# Fitting a minibinder to GrdX

The surface of clostridial GrdX that this 66-residue minibinder covers combines an exposed loop with the flanks of neighboring helices. It is largely nonpolar, with charged side chains scattered around it.

Target sequence: MKTGEYTVITNNPYFLKEPVKGEIRYMNFPPMKILTEARDLIHKGYILITHPLVGGIKPNQTPYRTVILSAGPGPVDIDSVRVIGDSILIMEKFLKVKPIPPMADDIKKDLAFMDYTLIKEALESR

Starting binder: MESRATKLFQSLLEKHPEIFSDASEEDLELLKEILKEIKKSNILSSGIFAPFLELAIEYYEEKEKQ

The binder's first helix lies along the target's Asp110, Met114 and Glu121, its second crosses Ile90 and Phe94, and its third meets Val54, Ile57 and Leu118. The binder's connecting loops reach target Ile107 and the stretch from Leu48 to His51.

Every structure and binding effect described here is predicted by computation, not measured. Each mutant is made from the baseline, meaning the best design so far, and compared with it. Changed residues belong to the binder, and the partners they touch belong to the target.

## Mutant 1: p.Asp22Asn

Problem: Loop residue Asp22 only grazes target Lys58. After this change, does predicted binding go down?

Solution: No, it stays about level. Asn22 has a backbone hydrogen bond to Lys58, while binder Arg4 loses its salt bridge to target Glu121. The negative charge at position 22 appears dispensable.

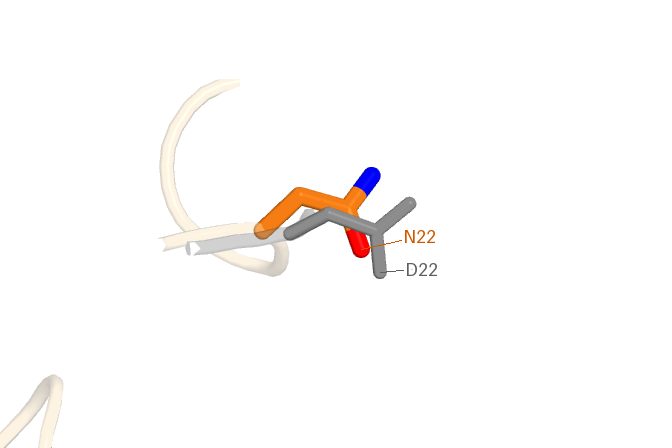
In p.Asp22Asn the old side chain is gray and the new one orange; target residues, blue in close-ups, are too distant to appear here. These views use one predicted model apiece and draw its polar contacts as dashes; the description keeps to bonds found in a majority of the models.

## Mutant 2: p.Phe20Val

Problem: Phe20, in the same loop, rests against target Ile57. Would this change help or hurt the modelled interaction?

Solution: Neither, really. The shorter Val20 finds no lasting partner, which suggests that the ring's contact contributes little in this design.

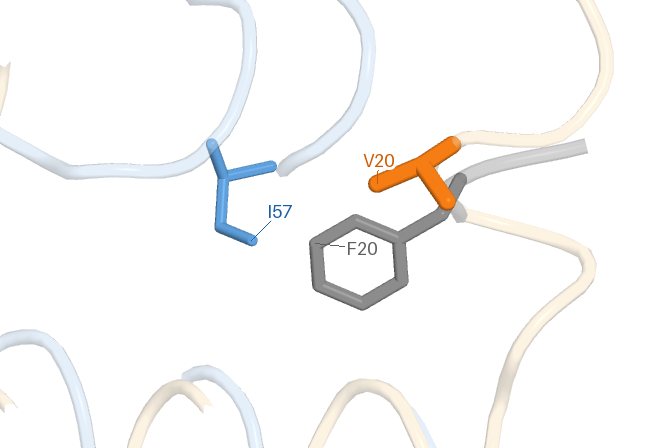
The p.Phe20Val change beside target Ile57.

## Mutant 3: p.Ile43Val

Problem: Ile43, in the loop before the third helix, nestles among target Leu48, Thr50, His51 and Val83. What is the predicted verdict?

Solution: Neutral. Val43, one carbon smaller, lets go of Val83 but keeps the others, apparently enough to occupy this patch.

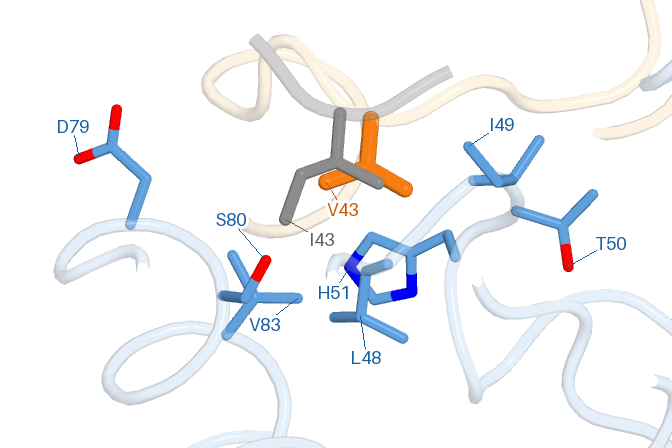
The p.Ile43Val change with target Leu48, Thr50, His51 and Val83.

## Mutant 4: p.Ile19Phe/p.Ile43Leu

Problem: Loop residue Ile19 touches target Ile107 and Leu111, and Ile43 touches Leu48, Thr50, His51 and Val83. Is there any binding benefit from this pair?

Solution: Yes, a predicted benefit, and this mutant becomes the baseline. Phe19 keeps both nonpolar partners and adds contact and a backbone hydrogen bond with Gln61. Leu43 retains isoleucine's partners, and binder Leu44 reaches target Leu123. The ring may fill its site more fully, but neither change is tested alone.

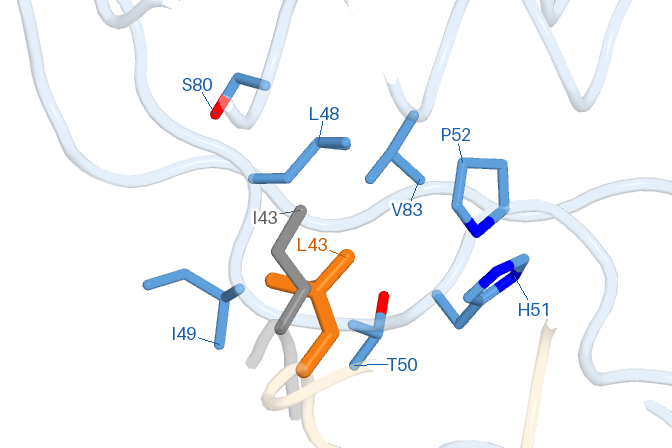
The p.Ile43Leu change with target Leu48, Thr50, His51 and Val83.

## Mutant 5: p.Phe19Ser

Problem: Phe19 lies against target Gln61, Ile107 and Leu111, with a backbone hydrogen bond to Gln61. Is this mutant predicted to bind less well than the baseline?

Solution: Yes, far less well. The binder can no longer be placed reliably, so its contacts cannot be read. A small polar serine probably leaves the greasy surface of Ile107 and Leu111 uncovered.

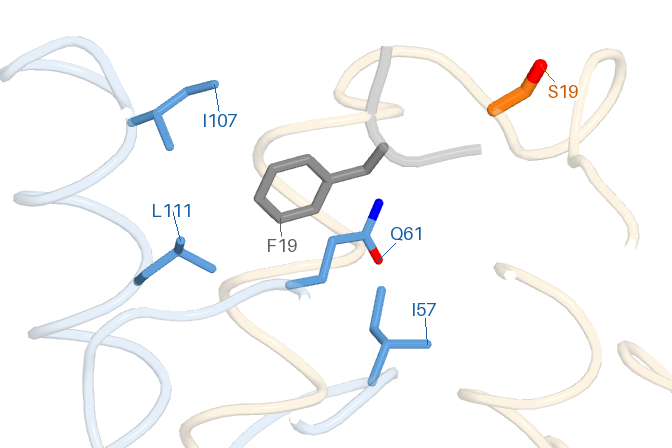
The p.Phe19Ser mutant laid onto the baseline's pose, with target Ile57, Gln61, Ile107 and Leu111.

## Mutant 6: p.Ile38Thr/p.Leu43Tyr

Problem: Ile38, in the second helix, leans on target His51, while Leu43 meets Leu48, Thr50, His51 and Val83. After these changes, does predicted binding go down?

Solution: No, it holds roughly steady. Thr38 only brushes His51, and Tyr43 trades Leu48 for Ile49 while keeping the rest. The site around position 43 seems open enough for a ring.

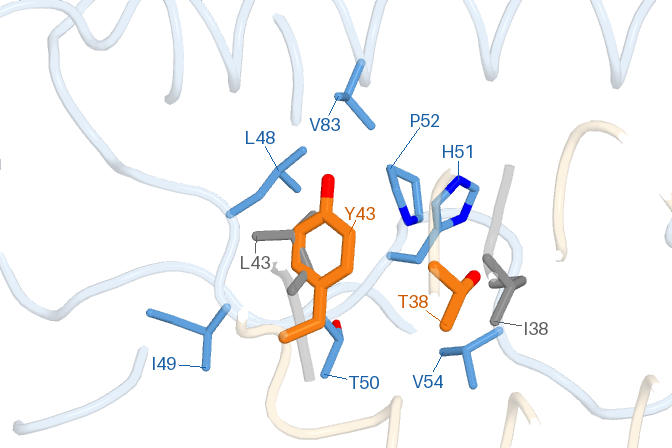
The p.Ile38Thr/p.Leu43Tyr changes with target Leu48, Ile49, Thr50, His51 and Val83.

## Mutant 7: p.Ser41Arg

Problem: Loop residue Ser41 makes only glancing contact with target His51. Would this change help or hurt the modelled interaction?

Solution: Hurt. Arg41 reaches Val83 and forms a salt bridge with Asp79, but also approaches the positive Arg82. Farther away, binder Phe19 loses Ile107 and its hydrogen bond to Gln61. Repulsion and a shifted fit may outweigh the new ion pair.

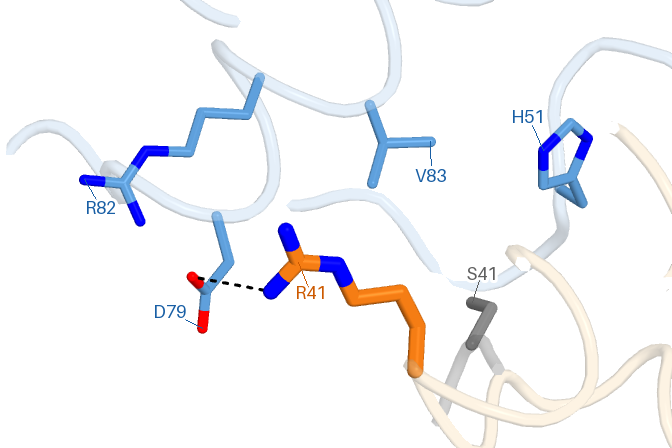
The p.Ser41Arg change with target His51, Asp79, Arg82 and Val83.

## Mutant 8: p.Leu12Ala/p.Asp22Ser

Problem: Leu12, in the first helix, contacts target Met114. In this baseline, Asp22 has a backbone hydrogen bond to Lys58 and a salt bridge with Lys98. What is the predicted verdict?

Solution: Neutral. Ala12 hardly reaches Met114, and Ser22 keeps the backbone bond without the salt bridge. Neither lost contact looks essential, and an exposed ion pair often gains little over contact with water.

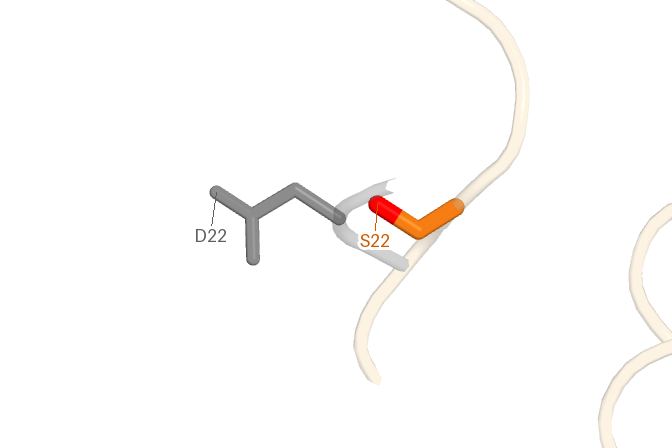
The p.Asp22Ser change, with the old binder laid onto the new pose and no target residue near enough to draw.

## Mutant 9: p.Ile34Arg

Problem: Ile34, in the second helix, sits among target Leu53, Pro59, Ile90 and Phe94. Is there any binding benefit from this change?

Solution: None. It is a predicted liability. Arg34 hydrogen-bonds to the backbone of Leu53, Gly55, Gly56 and Ile57, but loses Ile90 and comes near Arg65. Those bonds probably cannot repay the cost of putting a charge in a nonpolar site beside another positive charge.

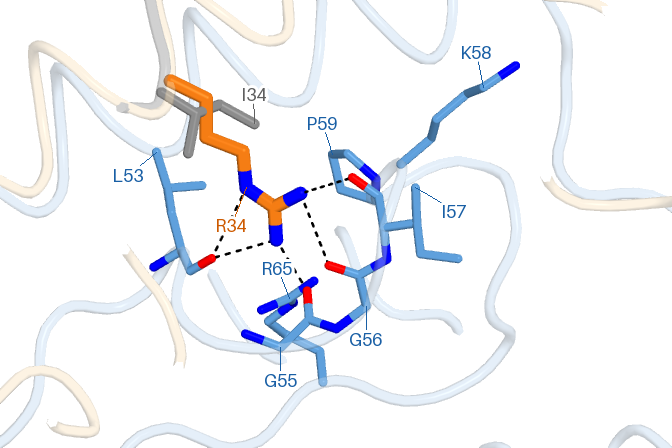
The p.Ile34Arg change with the target's Leu53 to Pro59 loop and Arg65.

## Mutant 10: p.Glu18Leu/p.Phe19Val

Problem: Loop residue Glu18 skims target Gln61 and Ile107. Phe19 covers both, plus Leu111, and has its backbone bond to Gln61. Is this mutant predicted to bind less well than the baseline?

Solution: No, about as well. Leu18 has no steady partner, and Val19 keeps only the backbone bond, but binder Phe20 now touches Ile107. That neighbor may compensate. Set beside serine, valine suggests that nonpolar character matters more than size at position 19, though Leu18 complicates the comparison.

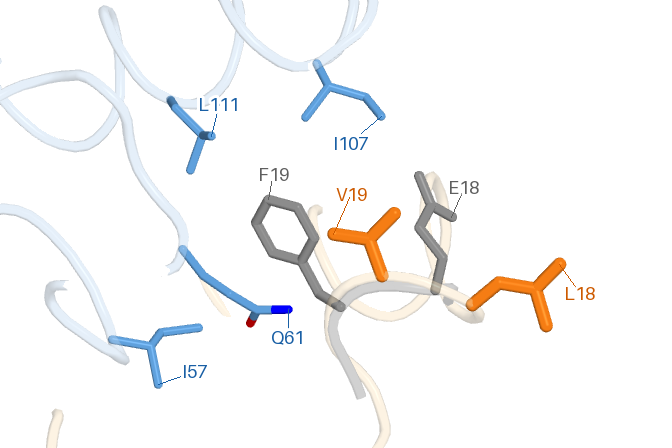
The p.Glu18Leu/p.Phe19Val changes with target Ile57, Gln61, Ile107 and Leu111.

## Mutant 11: p.Leu43Ile/p.Phe49Tyr

Problem: Leu43 touches target Leu48, Thr50, His51 and Val83. Phe49, in the third helix, rests on Leu53, Val54 and Leu118. After these changes, does predicted binding go down?

Solution: No, it stays about level. Ile43 keeps the same partners. Tyr49 holds Val54 and Leu118 and swaps nonpolar contact with Leu53 for hydrogen bonds to the backbone of Leu53, Gly55 and Gly56. Burying a hydroxyl costs it its water partners, so the exchange may simply break even.

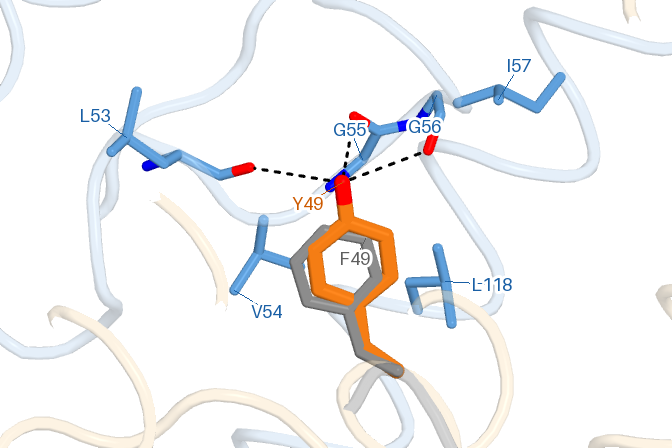
The p.Phe49Tyr change with target Leu53, Val54, Gly55, Gly56 and Leu118.

## Mutant 12: p.Leu43Thr/p.Phe52Arg

Problem: Leu43 occupies the patch of target Leu48, Thr50, His51 and Val83, while Phe52, in the third helix, covers Ile57 and Met114. Would this pair help or hurt the modelled interaction?

Solution: Hurt. Thr43 retains only Thr50, and Arg52 leaves both old partners for Leu118. Each change puts a polar group at a largely nonpolar site, so either or both could be responsible.

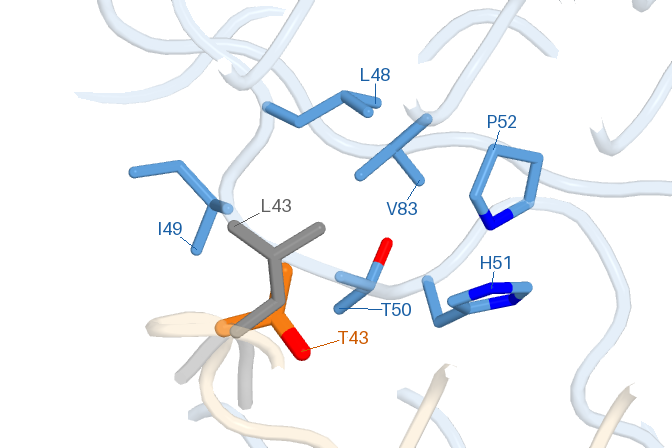
The p.Leu43Thr change with target Leu48, Thr50, His51 and Val83.

## Mutant 13: p.Phe49Met

Problem: The ring of Phe49 meets target Leu53, Val54 and Leu118. What is the predicted verdict on this change?

Solution: Neutral. Met49 keeps only Val54, while binder Ile48 gains target Ala122 and binder Phe52 gains target Gly56. A flexible nonpolar chain seems sufficient, perhaps because its neighbors settle in around it.

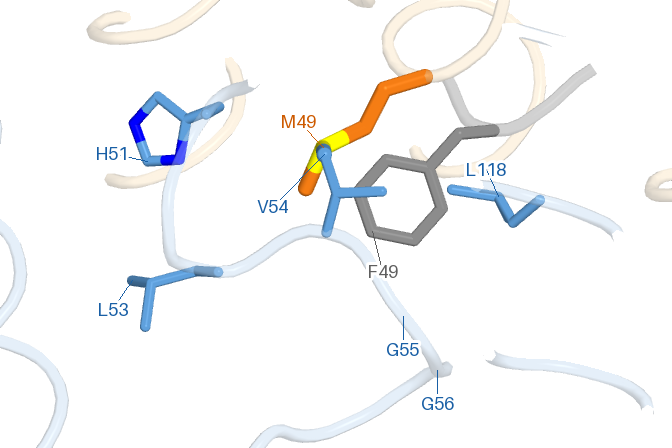
The p.Phe49Met change with target Leu53, Val54 and Leu118.

## Mutant 14: p.Phe20Asn/p.Glu26Trp

Problem: Phe20 touches target Ile57, and Glu26, in the second helix, touches Val97. Is there any binding benefit from this pair?

Solution: None, and predicted binding weakens. Asn20 has no stable contact, Trp26 gains nothing beyond Val97, and binder Phe19 loses its bond to Gln61. Valine at position 20 also loses Ile57 without harm, so that loss is an unlikely explanation on its own. Asparagine's polarity or tryptophan's bulk may be the cause.

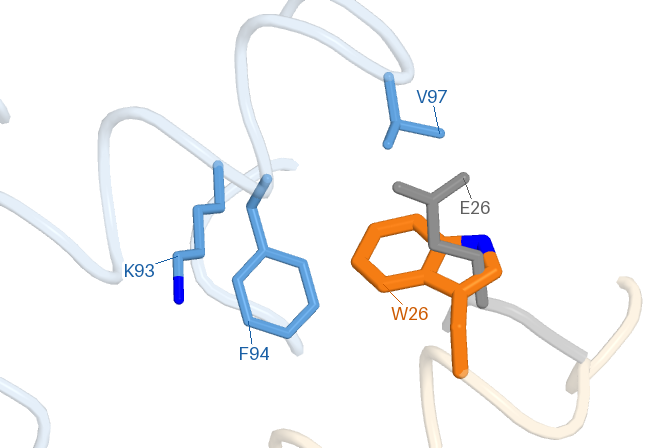
The p.Glu26Trp change with target Lys93, Phe94 and Val97.

## Mutant 15: p.Leu44Ile/p.Phe52Tyr

Problem: Loop residue Leu44 pairs its backbone with target Ile49 and His51 and touches Ile49, Thr50, Ala122, Leu123 and Arg126. Phe52 covers Ile57 and Met114. Is this mutant predicted to bind less well than the baseline?

Solution: No, about as well. Ile44 loses Thr50 and the backbone pairing. Tyr52 keeps its predecessor's partners and adds contact with Gly56 and a hydrogen bond to its backbone. Losses and gains may offset each other.

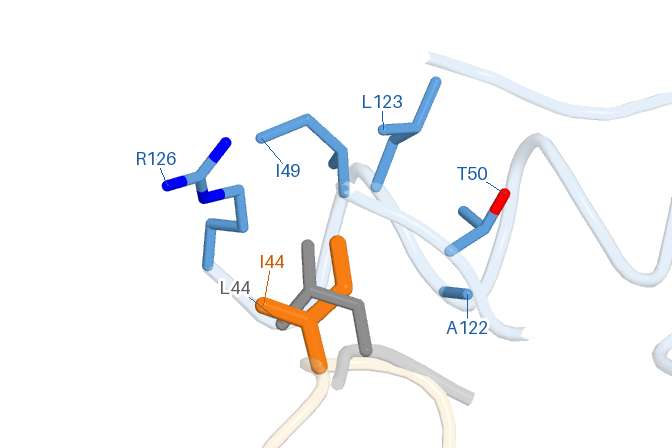
The p.Leu44Ile change with target Ile49, Thr50, Ala122, Leu123 and Arg126.

## Mutant 16: p.Leu30Ile/p.Leu44Ile

Problem: Leu30, in the second helix, lies against target Lys93 and Phe94. Leu44 bonds to the backbone of Ile49 and His51 and reaches Thr50, Ala122, Leu123 and Arg126. After these changes, does predicted binding go down?

Solution: Yes, it goes down. Ile30 trades Lys93 for Ile90, while binder Glu26 loses Val97 and binder Leu31 loses Phe94. Ile44 gives up Thr50 and the His51 bond. Branching near the backbone at position 30 may unseat the helix, though Ile44 could also carry a cost that Tyr52 masks in mutant 15.

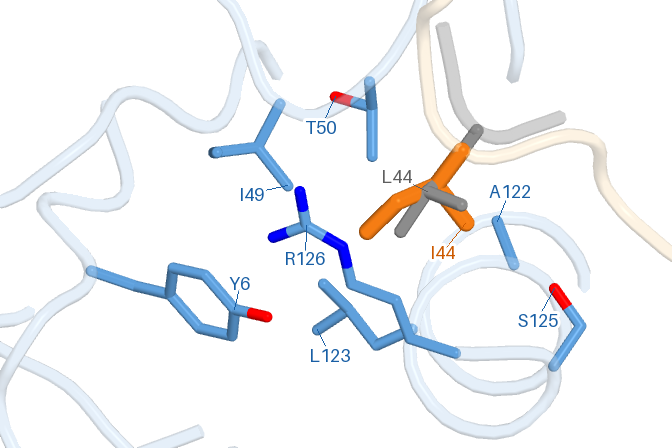
The p.Leu44Ile change with target Tyr6, Ile49, Thr50, Ala122, Leu123 and Arg126.

## Mutant 17: p.Glu37Ser/p.Phe49Met

Problem: Glu37, in the second helix, sits near the like-charged target Asp86, and Phe49 touches Leu53, Val54 and Leu118. Would this pair help or hurt the modelled interaction?

Solution: Neither, really. Ser37 sheds the charge and hydrogen-bonds to His51, while Met49 touches His51 and Val54. Since Met49 alone is neutral, the repulsion from Asp86 is probably minor.

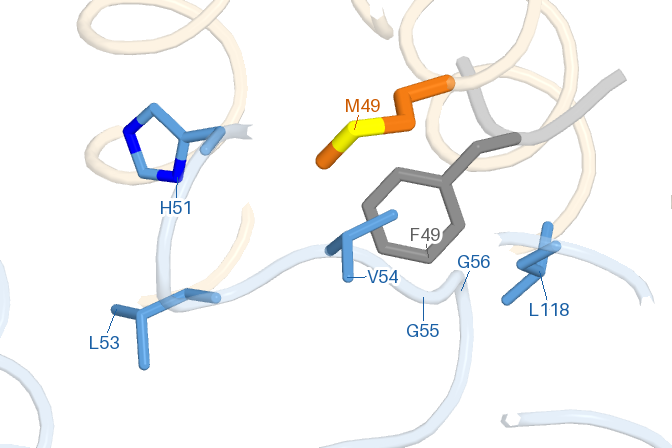
The p.Phe49Met change with target His51, Leu53, Val54 and Leu118.

## Mutant 18: p.Asp27Glu

Problem: Asp27, in the second helix, contacts target Lys58 and forms a salt bridge with it. What is the predicted verdict?

Solution: Beneficial, and this mutant becomes the baseline. Glu27 keeps the salt bridge, adds a hydrogen bond to Asn60 and lies against Phe94 and Val97. The extra methylene seems to supply both reach and nonpolar contact, outweighing the lost salt bridge between binder Glu33 and target Lys93.

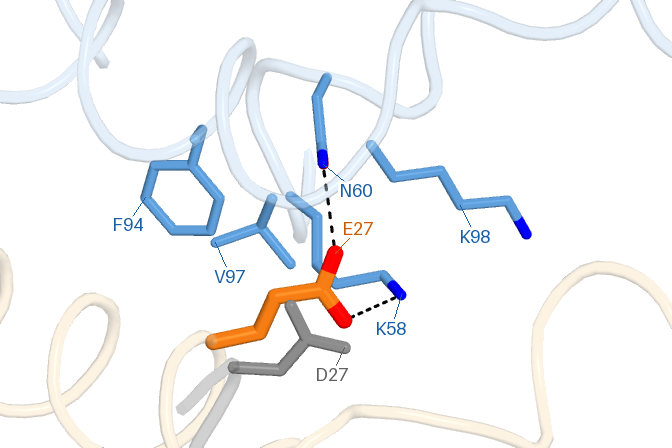
The p.Asp27Glu change with target Lys58, Asn60, Phe94 and Val97.

## Mutant 19: p.Phe9Leu/p.Ser45Gly

Problem: Phe9, in the first helix, touches target Ile57. Loop residue Ser45 lightly brushes His51, Val54 and Ala122. Is there any binding benefit from this pair?

Solution: Yes, a large predicted benefit, making this the new baseline. Leu9 still touches Ile57, and Gly45 only grazes Ala122 and Ser125. Binder Ala56 gains Ile57, binder Glu37 hydrogen-bonds to His51, and binder Ile34 loses Pro59. These modest shifts do not explain so large a gain. Less bulk at position 9 or a more pliable loop may improve the fit, but their shares are unknown.

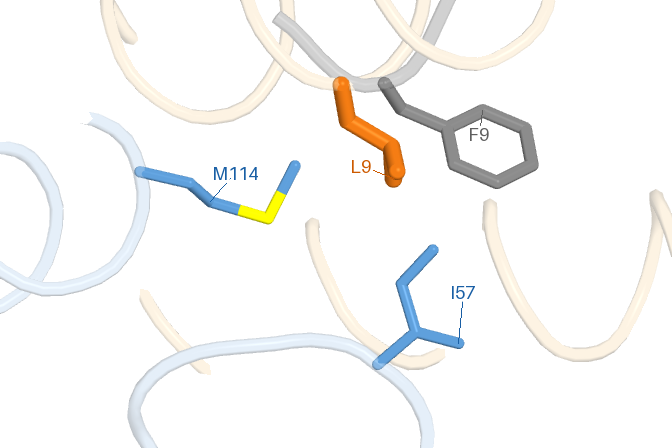
The p.Phe9Leu change with target Ile57 and Met114.

## What GrdX wants from a binder

The best design carries p.Phe9Leu/p.Ile19Phe/p.Asp27Glu/p.Ile43Leu/p.Ser45Gly. Its interface is modelled with confidence, and it is predicted to bind far better than the starting binder.

Final binder: MESRATKLLQSLLEKHPEFFSDASEEELELLKEILKEIKKSNLLGSGIFAPFLELAIEYYEEKEKQ

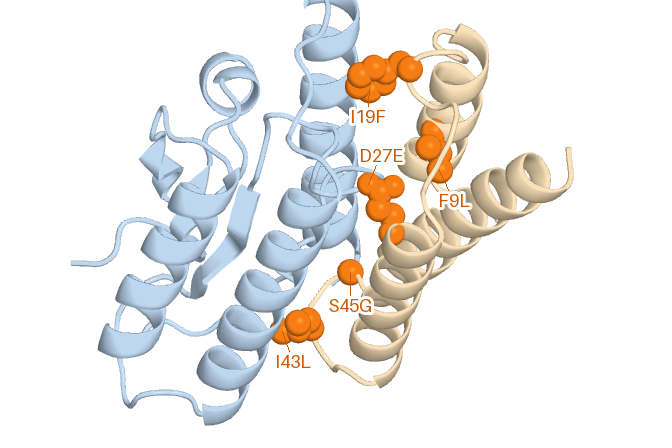
The final complex, with the target pale blue, the binder pale orange and the side chains that differ from the start as orange spheres.

The predictions favor nonpolar side chains at the heart of the interface: phenylalanine at binder position 19 against target Ile107 and Leu111, leucine at 30 and isoleucine at 34 against Phe94, and a ring at 52 over Met114. Position 43, beside target Thr50 and His51, accepts valine, isoleucine, leucine or tyrosine. Position 49, over target Val54, accepts phenylalanine, tyrosine or methionine.

They also favor glutamate at binder position 27, long enough to engage both Lys58 and Asn60 on the target, and Leu9 together with Gly45. Leu44 preserves backbone pairing with target Ile49.

The predictions disfavor serine at 19 and arginine at 34 or 41, where it approaches a target arginine. They also disfavor the pairs Thr43 with Arg52, Asn20 with Trp26, and Ile30 with Ile44. Added hydrogen bonds and salt bridges appear to pay only when the nonpolar fit survives and no like charge is brought close.